Scientist: The target is the protein archease: MIKMEGEGYSFEEHTSDVIIVARGKTLERAFEYIAKGLMEIMTNPSQIDIKEKKELKVNGFDLENLLYRWVEEFLYLFDAEGFLAREIKVEKIEKLNEEYLVNGVAYGERYNERKHESRTHVKAPTYSQINVTRESDLWKLKITVDI

The starting design is a 68-residue minibinder: MSKIEVVKRFAAKEYAETVPELADEELLEEFERRLERALEGIERGDFRPYYELQQFAYLARRARRLAQ

Co-folded model of the target and the binder:
């Protein structure tokens, strides 16, 4: 809550996080958009060429855990392999044996400091305010990431 | 299978994936303390301690990767 103040100075809580919200007509599309949103925070996606692909298989015990682990996978790929995604395709999200699985593919290339804008360093996803809901005819995802 | 049992399976996988990545004995001890709290929470349907364990494990592994 921001208060209006007269003359003087004040301090506000500084948050070291960003909330990403994505919407898609299918859950698969929404998962594609949340990953695209993450890339937009980290870099300028228009500067990423498609030179390689990464198969993505992620599981979770519910949809919010699946969303968390999905975002975590992209952060891992960047931190461990320098991979930046230009395009993300989610082939299928399904429930099997009481678990949720997302299968997809990411197309992109390795980070190059001379080519790719470095925007915001994302440390990790969080469960703060994490949410996966159905709104009329759209899926809505909400996840907070630490910067 | 119940949600409690499913989440316990995820905790077991987290343990198996995380322990080999932790070189620091103090980090391993802290991870195990958090795992105990998470398992206790899971038994009563409280998954918040598990979420905290999961983030701790990720950040610990990330810190190791970046130090290399």

Where does it sit?

Colleague: Its first helix lies by target residues N59 to D62 and N97 to E99. Its third runs past target N65 to D79 and the stretch from H121 to Y127. All structures and outcomes here are computed estimates that only experiments could confirm. Each variant is compared with the baseline, the best design so far.

Scientist: What do the binder mutations V6H and K13R do together?

Colleague: V6 rests against target F61 and E98, and K13 forms a salt bridge with target E99. The variant underperforms in silico. It has no reliable placement on the target, and either mutation could be responsible.

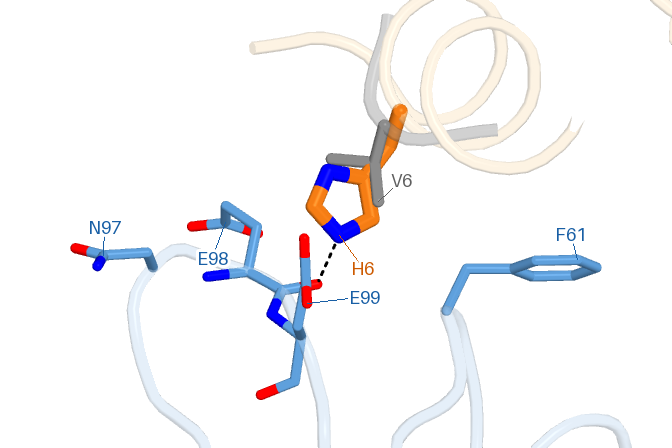
V6H near target F61 and E98, with the old side chain gray, the new one orange and target residues blue. Each close-up shows one of several predicted models, with close polar atoms joined by dashes; some don't hold up in repeat predictions, and the text doesn't count them.

Scientist: And L59R, where the third helix touches target A124?

Colleague: It outperforms in silico and becomes the baseline. Arginine keeps that contact and reaches target D146, a charge pairing that probably explains the gain. Binder Q55 shifts toward target Y127, while K13 loses its salt bridge.

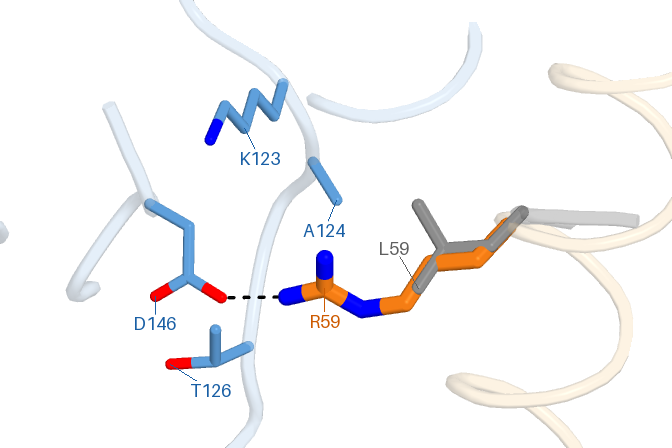
L59R with target A124 and D146.

Scientist: Binder K3 touches target F61 and pairs with D62. What about K3Y?

Colleague: That underperforms badly in silico, with no dependable binding mode. This acidic edge of the site may need a positive charge.

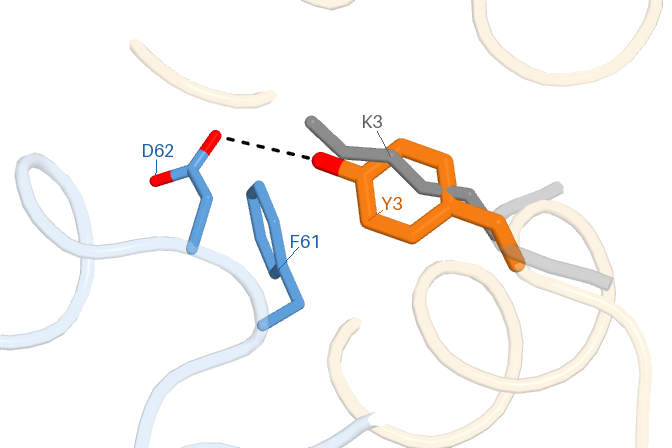
K3Y with target F61 and D62.

Scientist: What if F10Y and R59H come together?

Colleague: Binder F10 lies against target N59, G60, F61, R69 and E99, while R59 pairs with target D146. The variant roughly ties in silico, so the baseline stays. Tyrosine adds hydrogen bonds to target N59, G60 and E99, but histidine loses the salt bridge and only grazes A124. The effects may cancel.

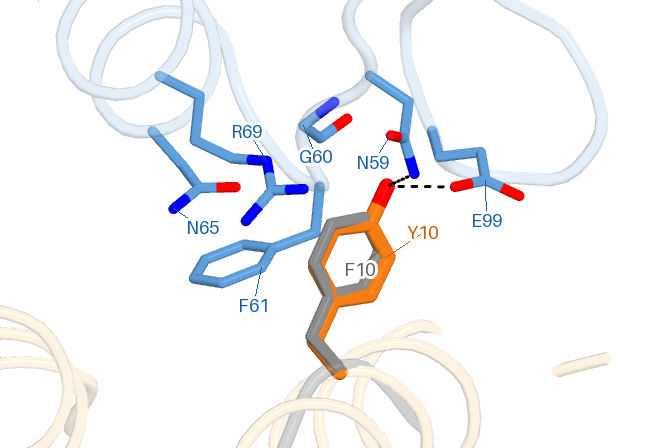
F10Y with target N59, G60, F61 and E99.

Scientist: How about Q55G with Y58R?

Colleague: Binder Q55 touches target Y68, T126 and Y127, hydrogen bonding to the Y127 backbone. Binder Y58 covers target E72, A124 and P125. In silico the pair underperforms by a wide margin, and no convincing complex emerges. Glycine can weaken a helix and arginine replaces a packing ring, but their effects can't be separated.

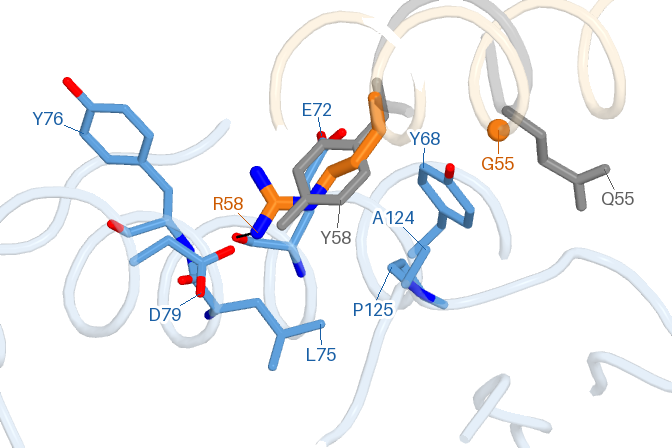
Y58R and Q55G with target Y68, E72, A124 and P125.

Scientist: Binder V7 leans on target F61. How does V7L fare?

Colleague: It underperforms in silico. Leucine still touches F61, so the contacts offer no explanation.

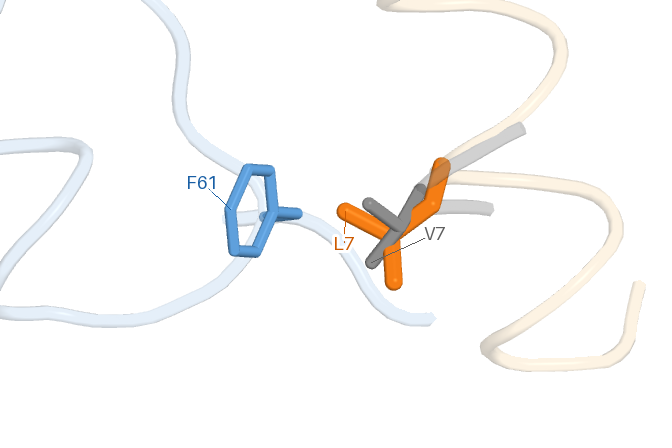
V7L beside target F61.

Scientist: And R9N, where the first helix pairs with target E99?

Colleague: The variant underperforms heavily in silico, and its position becomes uncertain. Asparagine is short and neutral, so losing the salt bridge is a plausible cause.

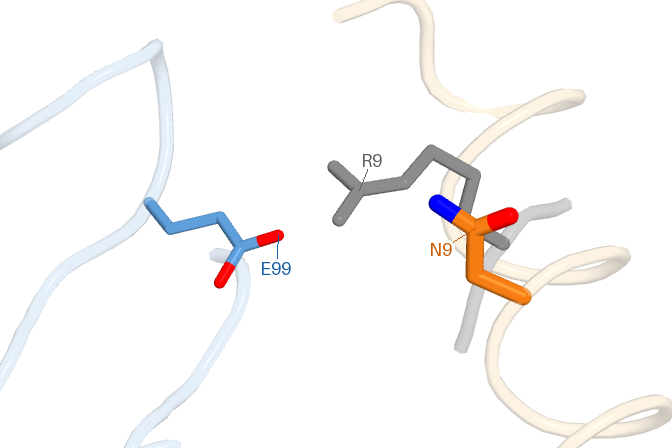
R9N overlaid on the earlier design's pose, with target E99.

Scientist: Binder Y51 sits against target F61 and Y127. What does Y51F do?

Colleague: It underperforms sharply in silico, without a trustworthy placement. Only the hydroxyl is removed, which suggests that a polar group matters here, perhaps because target D62 is nearby.

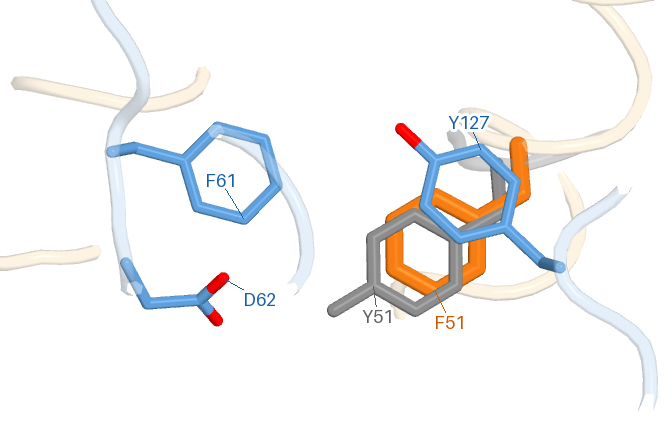
Y51F with target F61, D62 and Y127.

Scientist: What about E17R with Y58F?

Colleague: Binder E17 has no lasting target contact, and Y58 lies over target E72, A124 and P125. Together the mutations outperform in silico, and both carry forward. R17 pairs with target E72, despite approaching the like-charged R69. F58 keeps the ring's contacts and adds target L75, and binder K13 regains its bridge to target E99. Either the charge pairing or the more hydrophobic packing could be helping.

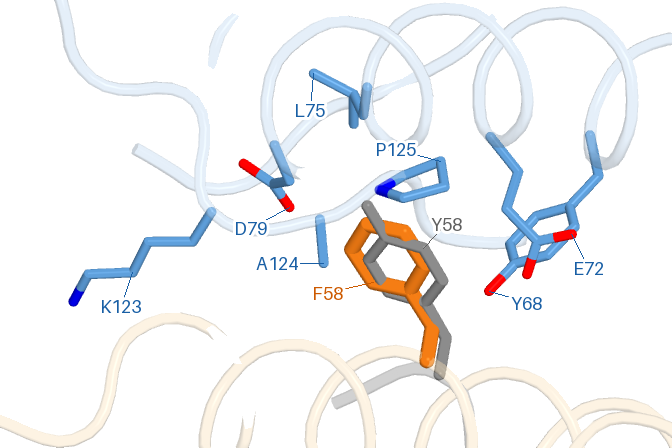
Y58F with target E72, L75, A124 and P125.

Scientist: Binder E14 just brushes target R69. What happens with E14D?

Colleague: This one underperforms in silico. Aspartate forms a salt bridge with R69, but binder R17 loses its own with target E72, and binder Q54 comes off target Y68. The new pair may cost more than it brings.

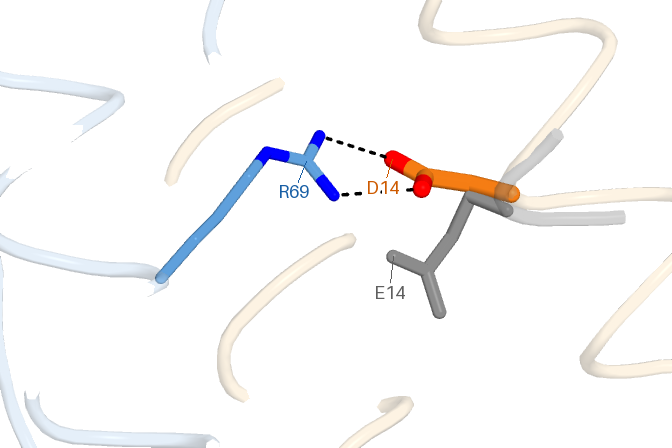
E14D beside target R69.

Scientist: And R65Y, where the third helix pairs with target D79?

Colleague: It comes out about level in silico and isn't kept. Tyrosine lies against target D79 and A80, so packing may make up for the missing salt bridge.

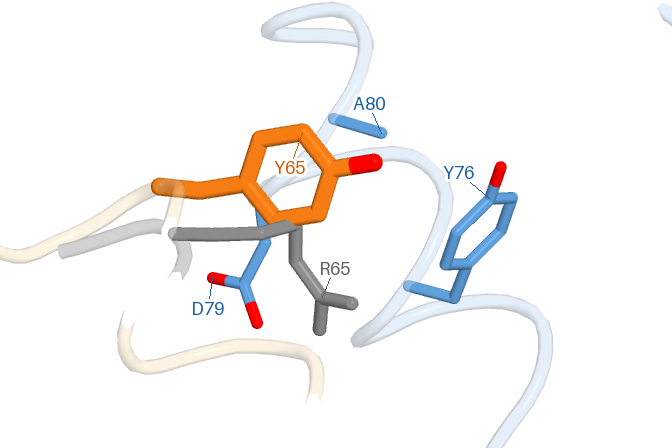
R65Y with target Y76, D79 and A80.

Scientist: Binder R62 also pairs with target D79, and hydrogen bonds to the backbone of V122 and K123. What about R62W?

Colleague: In silico it underperforms greatly. Tryptophan touches target D79 and H121 but loses the salt bridge and backbone bonds. Bulk seems a poor substitute for that polar network.

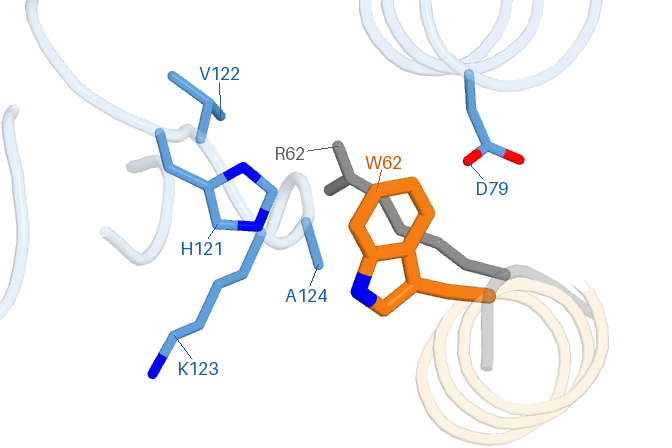
R62W with target D79, H121, V122 and K123.

Scientist: How does K3R compare, with binder K3 against target F61 and D62?

Colleague: There is little difference in silico, so lysine stays. Arginine keeps the D62 salt bridge and bonds to the F61 backbone. Set beside K3Y, this suggests the charge matters more than which residue supplies it.

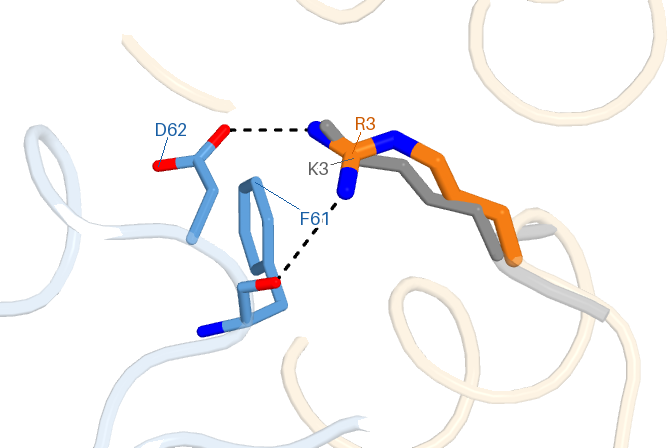
K3R with target F61 and D62.

Scientist: Binder F58 covers target E72, L75, A124 and P125. What does F58I do?

Colleague: It underperforms severely in silico. Isoleucine touches only target Y68 and E72, and binder Q54 loses its hydrogen bond to target N65. A short, branched side chain probably can't span the surface that a ring covers.

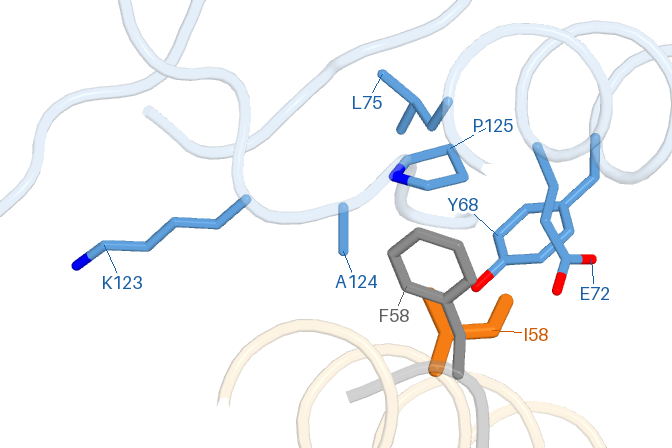
F58I with target Y68, E72, L75, A124 and P125.

Scientist: And F10R, where the first helix meets target N59, G60, F61 and E99?

Colleague: That also underperforms by a lot in silico, with no well-defined complex. Although acidic E99 is close, the patch appears to favor a flat aromatic ring over a flexible, charged chain.

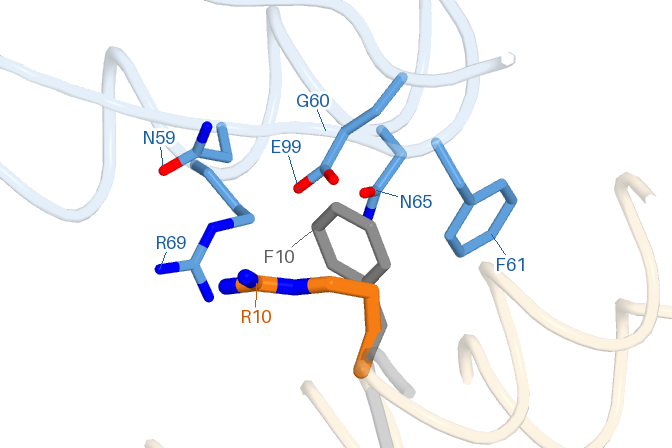
F10R with target N59, G60, F61 and E99.

Scientist: Binder K13 pairs with target E99. What about K13E?

Colleague: The variant outperforms in silico and is the new baseline. Glutamate makes no persistent target contact, while binder K3 leaves target D62 for E98 and the F61 backbone. The contacts don't clearly explain the gain, but the K13 salt bridge looks dispensable.

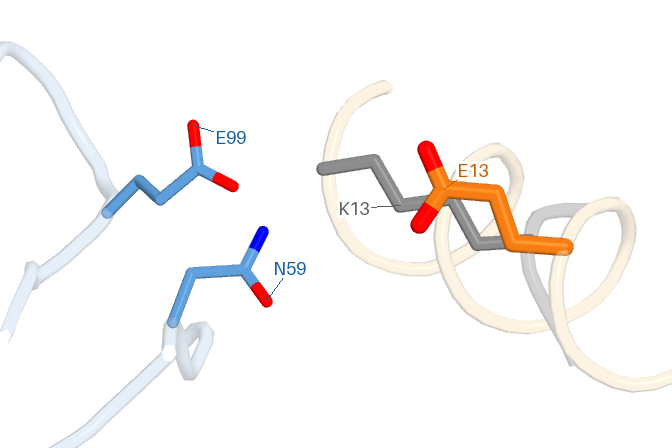
K13E with target N59 and E99.

Scientist: What does R59I do, where the binder touches target A124 and pairs with D146?

Colleague: It underperforms markedly in silico. Isoleucine keeps the A124 contact but can't pair with D146, and binder K3 swings back to target D62. As with the original leucine, hydrophobic contact alone seems to offer less here.

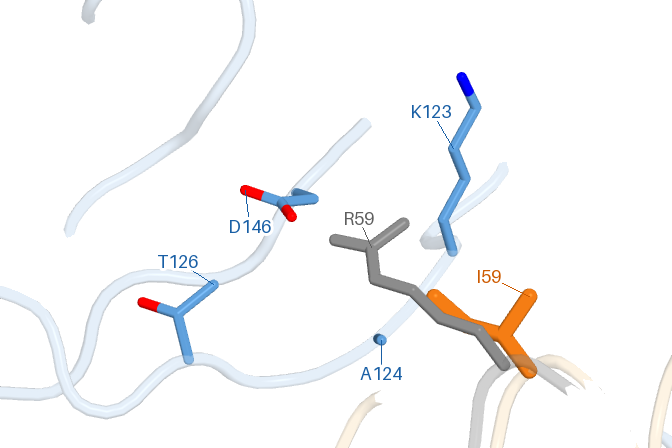
R59I with target A124 and D146.

Scientist: Binder Y51 now hydrogen bonds to target D62, besides touching F61 and Y127. And Y51H?

Colleague: The two are about even in silico, so tyrosine remains. Histidine keeps only the Y127 contact, so the D62 bond can't be essential. A polar ring may suffice, though the contacts don't show why phenylalanine fares so differently.

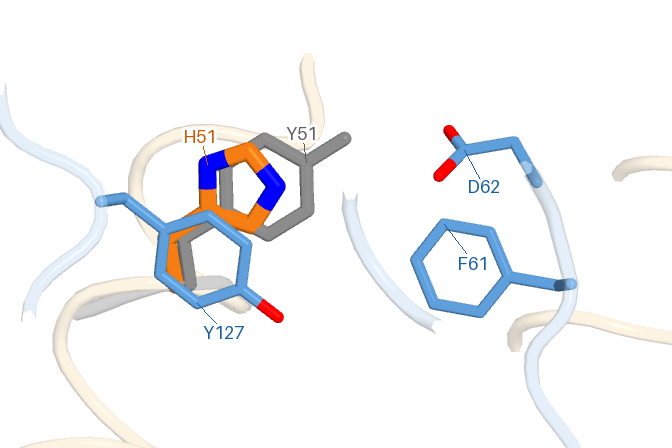
Y51H with target F61, D62 and Y127.

Scientist: Binder Q55 lies against target Y68, T126 and Y127, bonding to the Y127 backbone. How does Q55E fare?

Colleague: It outperforms in silico and is kept. The contacts are unchanged, so the reason is uncertain. A carboxylate may accept the backbone hydrogen bond more strongly.

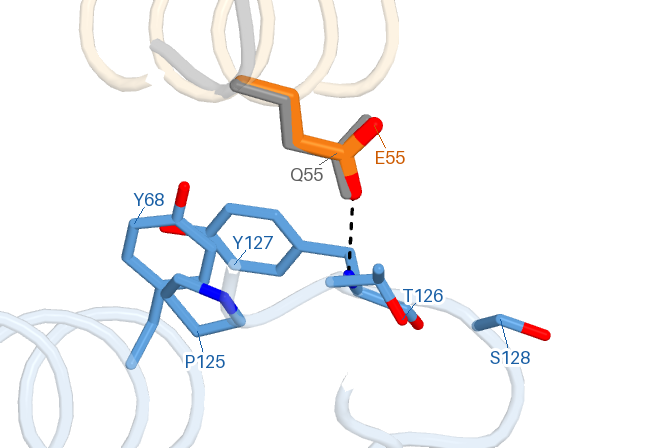
Q55E with target Y68, T126 and Y127.

Scientist: Which design is best overall?

Colleague: The one carrying K13E, E17R, Q55E, Y58F and L59R, which far outperforms the start in silico and has a confidently predicted interface: MSKIEVVKRFAAEEYARTVPELADEELLEEFERRLERALEGIERGDFRPYYELQEFAFRARRARRLAQ

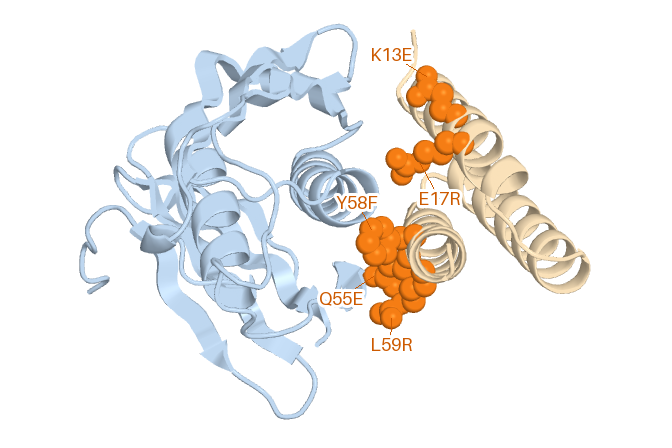
The final complex, with the target pale blue, the binder pale orange and side chains that differ from the start as orange spheres.

Scientist: So what does this target want from a binder?

Colleague: The predictions favor aromatic packing flanked by well-placed charges. Around target F61, that means a ring at binder position 10, valine at 7 and a polar ring at 51 against target Y127. A ring at binder 58 spans target L75, A124 and P125, while glutamate at 55 meets the target's Y127 backbone.

They also favor positive binder residues facing the target's acids: position 3 by D62 or E98, 9 by E99, 62 by D79 and 59 by D146. Arginine at 17 reaches target E72, though its benefit is never separated from that of Y58F. Binder position 65 tolerates tyrosine, and 13 does better with glutamate than lysine.

The changes to avoid are replacing the rings at 10 or 58 with nonaromatic side chains, making 51 purely hydrophobic, and removing the charge at 3, 9, 59 or 62. An added salt bridge, as in E14D, doesn't guarantee better predicted binding.